Client: My target is a KilA-N domain-containing protein from Trichomonas vaginalis, possibly just one domain of it.

The target sequence: MLDEIHRQEREELENKLEAKDKSIQKRIPRSVPKGKEKNYKYMIYTEEMENEEDKDMVMLHLVRRNNKSFYDLAKIYKSDRNWFYRENLPISMTPNEDVKQIVQDTLPQTHYDIKGCTILTFKEDLPLLKEKITEYFDNFKQVE

The starting nanobody: EVQLVESGGGLVQAGGSLRLSCVASGITISDAYLAWYRQPPGNERDWVATIYDDKTRYADSVKGRFTVSRDNAKNTLYLQMNSLEPEDTATYYCWDFNRNIWGQGTLVTVSS

Backbone model:
């Protein structure tokens, strides 16, 4: 059985996985420029639907930027559209894919539509999603 | 300063009724997307009811028993809870989607 081969290896893997969403895989090390390992910002911002019949829904935009490219988002960052924000993220992190996986793991398929870096969902689901996304980022910080 | 303050919680017998209030200050509730949530002891916060414009929506577990409404003159959101059951025991919160703010909560305990 796998667990009798290396108890230490299994425990080490389980500890690492517990700190991350189940969609996080083994990382392939990348060459990162010195001083940029924790220079990324991540924001999820909202967009209201145009149609009256869709006012119970909201579009989430998933954005990862380095410090130089975040400038274009400063107006959104300072507004009520800024729904979730983190900074000082390592380049090895895959927040867009991990957030999409959290949505799929948390909500019924009828509650969302994921296209690229956007997620259409119900406003009523946002508090639960924010809780799960916050747990993911907080646990990732604890492991690192 | 934007603030939501819930009140009206308490202890009630099964089958009874309560009316919860959520008084808003610093915002005008007539143009807000507002909702009630509840958090049963030791559980996650669950959606209960929503009001925006003249449209209301309810969780299946409360349909026909709970009514959400608002009084724009008093800047107050209401939740009328009838035919209460022990399973309705929770801390009830109001939520403003537009500003993403919560009240402090008001505890409702339904005894059998």
């Amino acid at each position: 059985m796998l667990d009798e081969i290396h108890r230490q290896e299994r425990e080490e893997l389980e500890n690492k996985l517990e700190a991350k969403d189940k969609s996080i895989q083994k990382r392939i090390p990348r060459s990162v420029p010195k001083g940029k390992e924790k220079n990324y910002k991540y924001m999820i911002y909202t967009e209201e639907m145009e149609n009256e019949e869709d006012k119970d829904m909201v579009m989430l935009h998933l954005v990862r930027r380095n410090n130089k490219s975040f400038y274009d988002l400063a107006k959104i960052y300072k507004s009520d559209r800024n729904w979730f924000y983190r900074e000082n993220l390592p380049i090895s992190m895959t927040p867009n894919e991990d957030v999409k996986q959290i949505v799929q793991d948390t909500l019924p398929q009828t509650h969302y539509d994921i296209k690229g870096c956007t997620i259409l969902t119900f406003k009523e689901d946002l508090p639960l999603l924010k809780e799960k996304i916050t747990e993911y980022f907080d646990n990732f910080k604890q492991v690192e | 300063e934007v603030q939501l303050v819930e009140s009206g919680g308490g202890l009630v017998q099964a089958g009874g009724s309560l009316r919860l209030s959520c008084v808003a200050s610093g915002i005008t509730i007539s143009d807000a997307y507002l909702a009630w949530y509840r958090q049963p002891p030791g559980n996650e916060r669950d959606w209960v009811a929503t009001i925006y414009d003249d449209k209301t929506r309810y969780a299946d577990s409360v349909k026909g028993r709970f009514t959400v409404s608002r009084d724009n003159a008093k800047n107050t959101l209401y939740l009328q809870m009838n035919s209460l059951e022990p399973e309705d025991t929770a801390t009830y919160y109001c939520w403003d989607f537009n500003r993403n703010i919560w009240g402090q909560g008001t505890l409702v305990t339904v005894s059998s």

Where does it sit?

Consultant: On a largely helical, highly charged surface. Numbering each chain sequentially, binder Y33, W47, T50 and R57 gather around target E124, while W95 and F97 in CDR3 cover a greasier patch of target V58, L126 and P127. All structures here are computed, and each mutation's effect is inferred from predictions, not measured.

Client: What does T50S/N100S do to the nanobody?

Consultant: It is predicted to boost binding and becomes the parent. The contacts don't explain why: T50 in CDR2 loses its hydrogen bond to target E124, N100 in CDR3 only grazed target K130, and neither serine finds a lasting partner. Binder Y33 also stops leaning on E124.

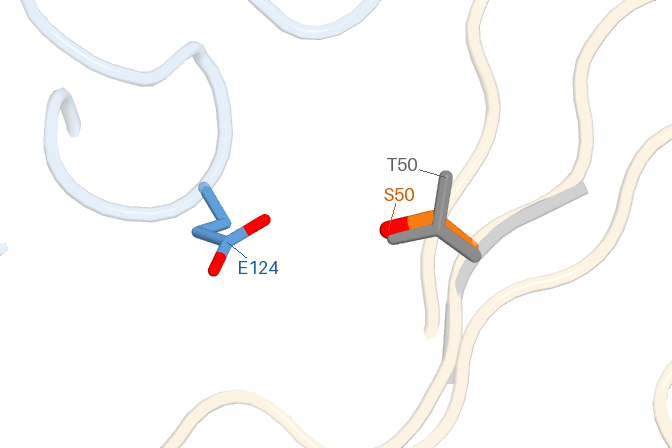
T50S near target E124, with the old side chain gray, the new one orange and target residues blue. The close-ups each come from a single predicted structure, whose polar contacts are dashed; the description keeps to bonds found in a majority of the models.

Client: How about Y33W/R57K/F97E/N98I?

Consultant: This mutant is computed to be highly unfavorable, with no reliable pose. In the parent, Y33 in CDR1 rests on target D56 and K123, R57 in CDR2 forms salt bridges with D56 and E124, and N98 is peripheral. Glutamate at 97 puts a charge where phenylalanine met target V58 and L126, a plausible cost, though not an isolated one.

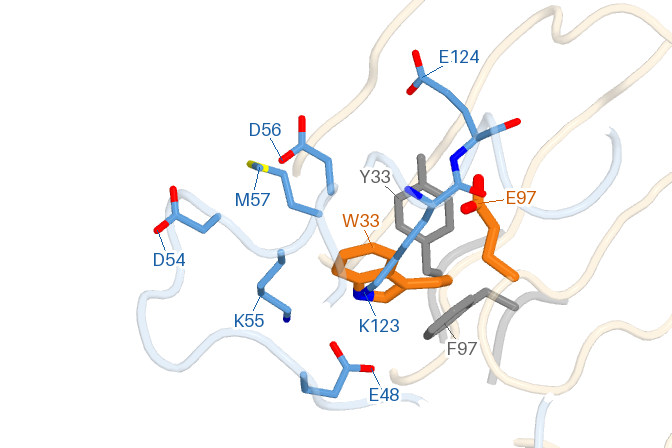
Y33W and F97E overlaid on the parent's pose, near target E48, D56 and K123.

Client: And Y33P/Y52L/D53E/R57E?

Consultant: Binding is predicted to diminish sharply, and the nanobody has no dependable placement. The mutant removes the rings lying against target K55, D56 and K123, and keeps an acid at 53 beside target E52. R57E may turn attraction to target D56 and E124 into repulsion.

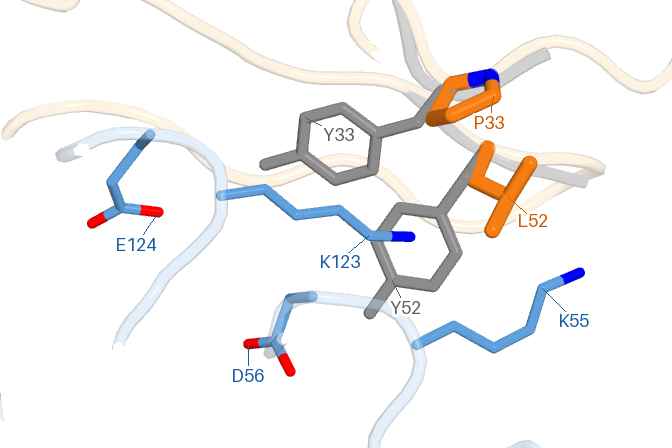
Y52L and Y33P on the parent's pose, with target K55, D56 and K123.

Client: What happens with Y33F/Y52R?

Consultant: The pair is predicted to impair binding severely, leaving the pose uncertain. Position 33 keeps its ring but sheds the hydroxyl, while 52 in CDR2 trades a ring against target K55 and D56 for a positive charge. Those contacts offer no clear explanation.

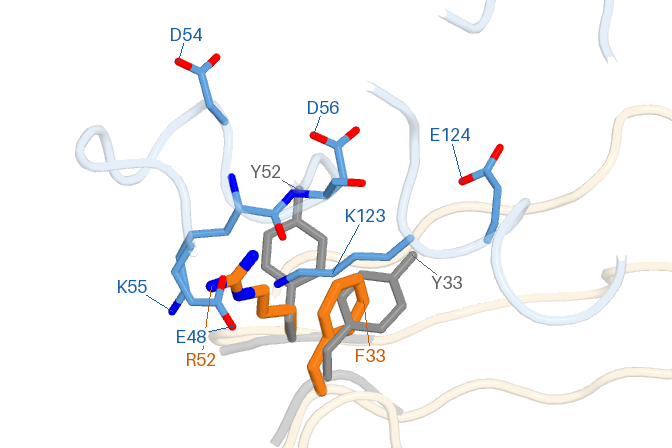
Y33F and Y52R on the parent's pose, beside target K55, D56 and K123.

Client: What about Y33A/W95F/F97Y/S100N?

Consultant: It is computed to be very unfavorable, without a credible pose. Binder Y33 and W95 both cover target K123, and W95 also meets P127, so shrinking them may strip away too much packing. The shares of F97Y and S100N can't be separated out.

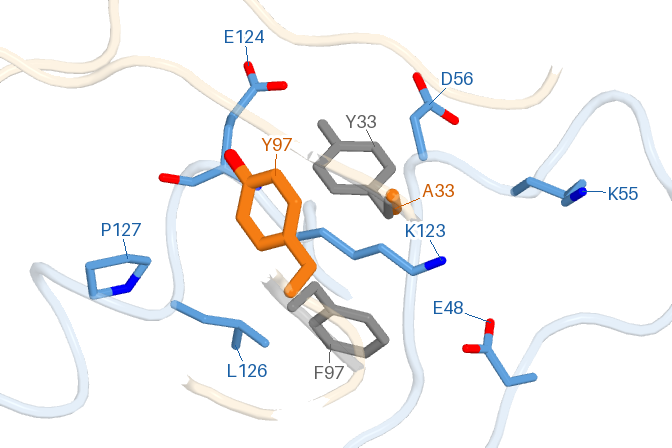
F97Y and Y33A on the parent's pose, around target E48, D56, K123 and L126.

Client: And F97Y alone?

Consultant: That is predicted to improve binding, so it is carried forward. The ring still lies against target K123 and L126, and trades contact with V58 for packing and a hydrogen bond with E48. Tyrosine seems to suit a greasy patch with an acidic rim, offering both a ring and a hydroxyl.

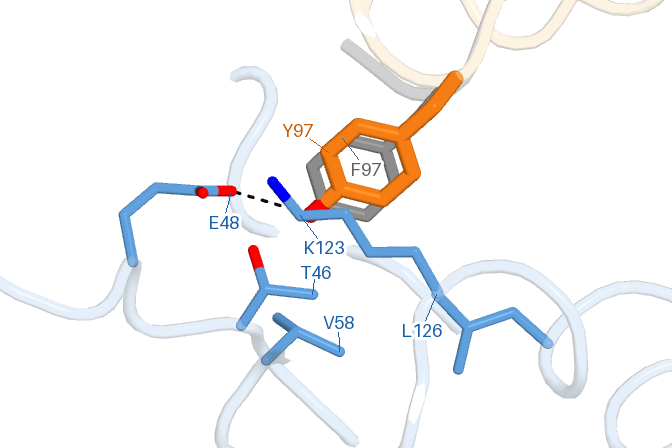
F97Y among target E48, V58, K123 and L126.

Client: How does Y52R/D53Y/R57F/Y97L fare?

Consultant: A steep drop in binding is predicted, with no trustworthy pose. The parent's Y52 hydrogen-bonds to the backbone of target E52, and its R57 touches F122 as well as the acids. Phenylalanine cannot replace R57's salt bridges, nor leucine Y97's bond to target E48, and either loss could matter.

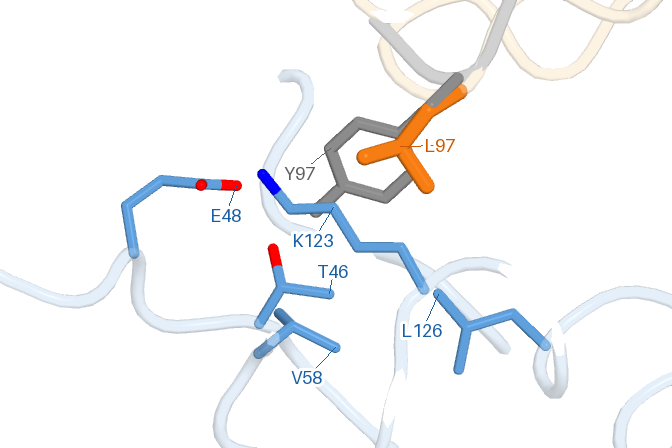
Y97L on the parent's pose, near target E48, K123 and L126.

Client: What of R57S/Y97K?

Consultant: This is computed to be strongly unfavorable, and no convincing pose emerges. Serine is short and uncharged, a poor stand-in between target D56 and E124. Lysine at 97 gives up the ring and brings a positive charge near target K123.

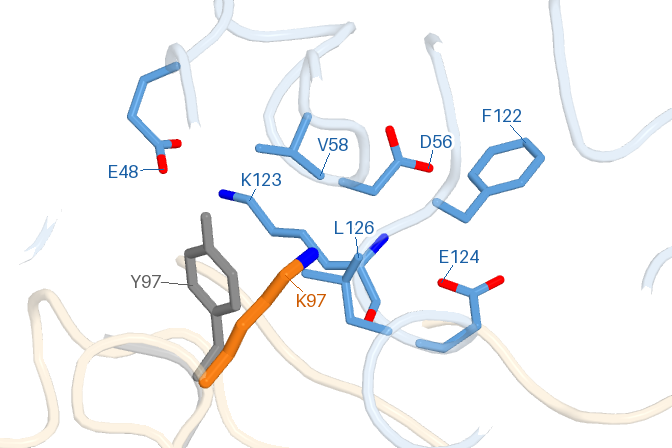
Y97K on the parent's pose, with target E48, K123 and L126.

Client: And R57W?

Consultant: By itself it is predicted to diminish binding greatly, leaving no settled pose. Tryptophan might pack against target F122, but cannot form salt bridges with D56 and E124. The lost charge, the added bulk or both are likely responsible.

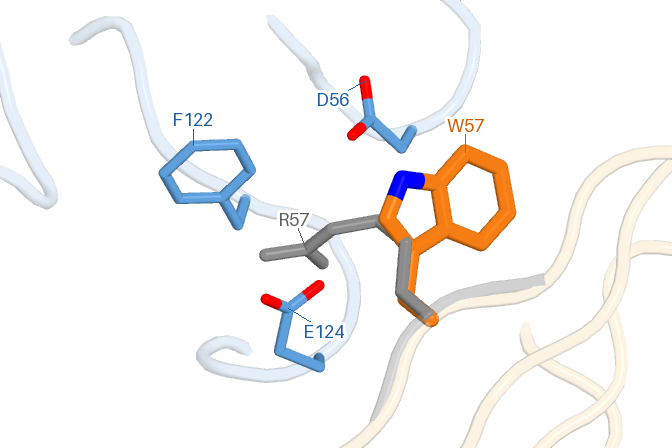
R57W on the parent's pose, beside target D56, F122 and E124.

Client: What does Y52R/K55R/N98S/S100D do?

Consultant: It is predicted to boost binding and takes over as parent. Binder R52 retains the tyrosine's backbone bond to target E52 and packing on target K55, adding salt bridges to E52 and D56. Binder 55, formerly just brushing the target, now makes a salt bridge and a backbone hydrogen bond with E52. In CDR3, D100 pairs with target K130, while S98 skims D80. Charge matching probably helps, though no single mutation can take credit, and Y52R also appears in mutants that fare poorly.

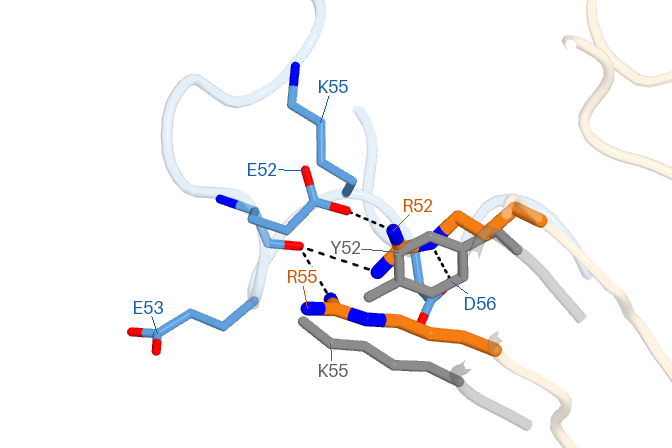
Binder Y52R and K55R facing target E52, E53, K55 and D56.

Client: What if S50T restores the threonine?

Consultant: That is predicted to impair binding heavily. S50 has no lasting contact, whereas T50 hydrogen-bonds to and presses against target H111, in a different pose. Threonine fits the original pose in the starting nanobody, so its effect seems to depend on the surrounding sequence.

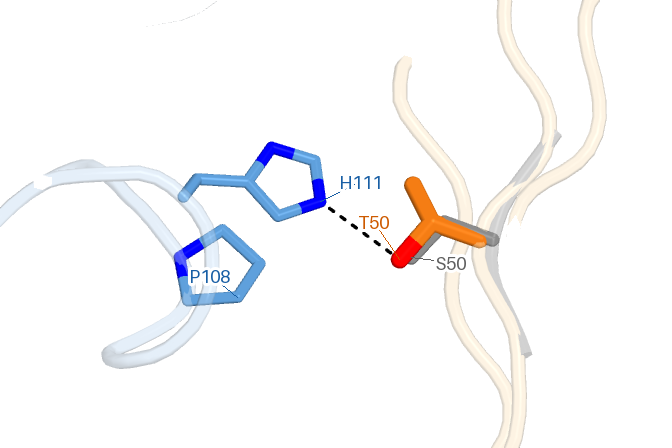
S50T near target P108 and H111, with the old binder overlaid on the new pose.

Client: And Y97K on its own?

Consultant: The computed effect is highly unfavorable, with the placement unresolved. Lysine could in principle pair with target E48, but that apparently cannot replace a flat ring against K123 and L126.

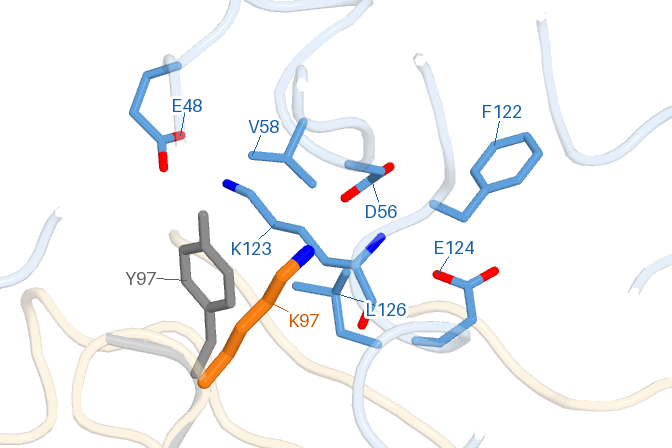
Y97K on the parent's pose, amid target E48, V58, K123 and L126.

Client: How about D53R/Y97Q?

Consultant: Binding is predicted to diminish markedly, and no firm pose results. Arginine at 53 should relieve the repulsion from target E52, and glutamine can hydrogen-bond, so losing Y97's aromatic packing is a reasonable suspect.

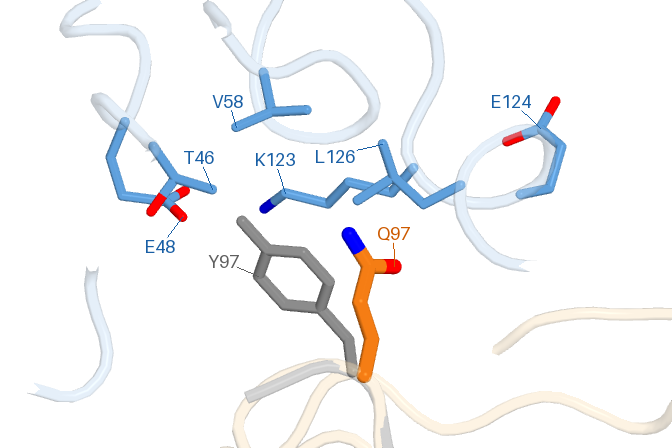
Y97Q on the parent's pose, by target E48, K123 and L126.

Client: And D53R/Y97H?

Consultant: It too is computed to be very unfavorable, lacking a reliable pose. Histidine's smaller, more polar ring may cover target L126 poorly or fall short of E48. Since D53R is again present, it could also be responsible.

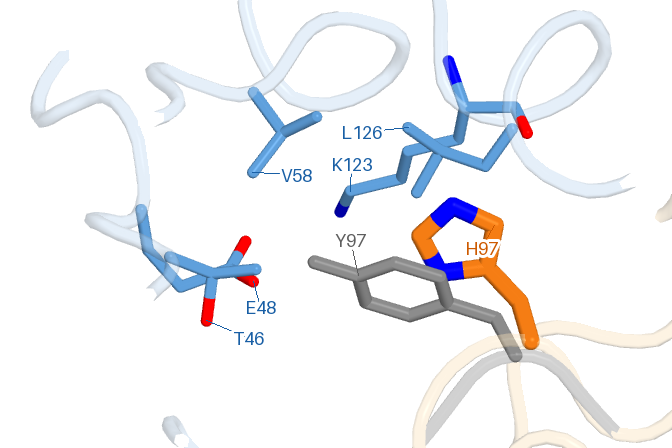
Y97H on the parent's pose, next to target E48, K123 and L126.

Client: What happens with Y33F/R57K?

Consultant: These conservative swaps are predicted to impair binding badly, leaving the pose in doubt. Phenylalanine cannot make the hydrogen bond that Y33 now has with target D56. Lysine keeps the charge but lacks arginine's broad guanidinium group, which may be needed to span target D56 and E124.

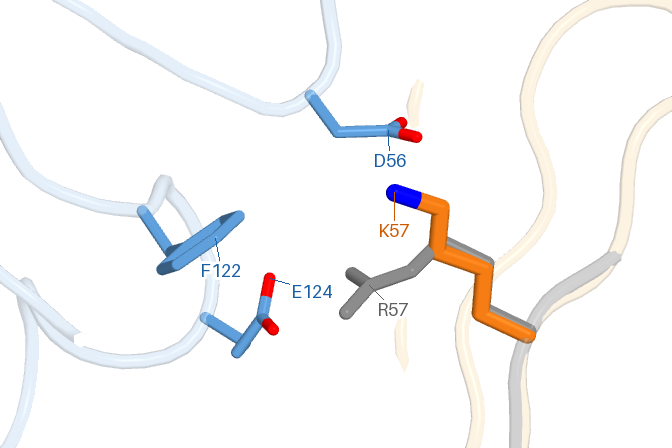
R57K on the parent's pose, with target D56, F122 and E124.

Client: And Y33F alone?

Consultant: Predicted binding is essentially unchanged, and the parent stays. The ring still rests on target D56 and K123, so the lost hydrogen bond looks dispensable. That points to R57K, alone or in combination, as the previous mutant's problem.

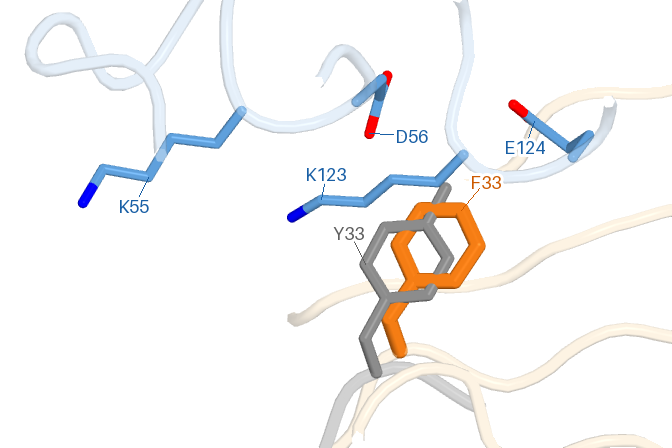
Y33F near target K55, D56, K123 and E124.

Client: What about Y33I/R52Y/R55N/D100N?

Consultant: A large loss of binding is predicted, with no dependable pose. The mutant removes the charges pairing with target E52 and K130, along with the ring at 33. An earlier parent manages without those salt bridges, so the ring may matter, but it isn't isolated.

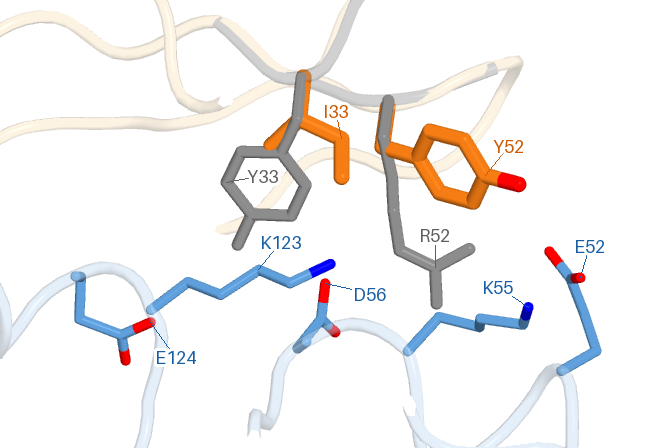
R52Y and Y33I on the parent's pose, near target E52, D56 and K123.

Client: Which design comes out best overall?

Consultant: The one carrying T50S/Y52R/K55R/F97Y/N98S/N100D. It has a confidently modelled interface and is predicted to bind far better than the starting nanobody.

Its sequence: EVQLVESGGGLVQAGGSLRLSCVASGITISDAYLAWYRQPPGNERDWVASIRDDRTRYADSVKGRFTVSRDNAKNTLYLQMNSLEPEDTATYYCWDYSRDIWGQGTLVTVSS

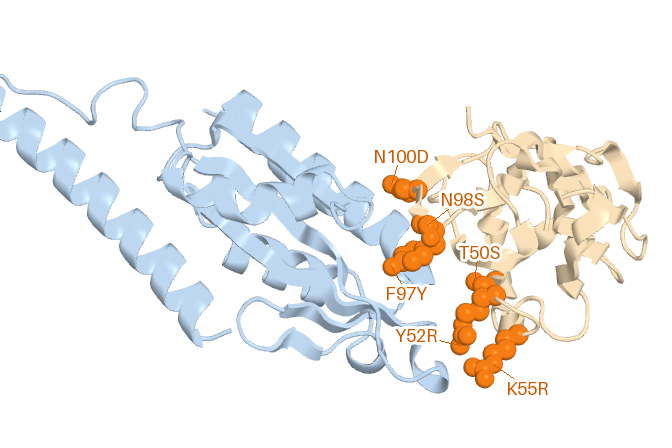
The final complex, with the target pale blue, the binder pale orange and side chains that differ from the start as orange spheres.

Client: So what does this target want from a binder?

Consultant: The predictions favor aromatic packing flanked by matched charges. Binder 97 does best as tyrosine, covering target K123 and L126 while bonding to E48, and 33 accepts tyrosine or phenylalanine. Arginine is favored at 57, between target D56 and E124. Arginines at 52 and 55, facing target E52, and aspartate at 100, facing K130, are supported as a group.

Binder W95 and framework Y37 and W102 cover target P127, W47 meets E124, and E44 pairs with K132, though none is tested singly.

The predictions argue against lysine at 97, tryptophan at 57 and, in the best design, threonine at 50. With less certainty, avoid other replacements for R57 and the loss of a six-membered ring at 33 or 97.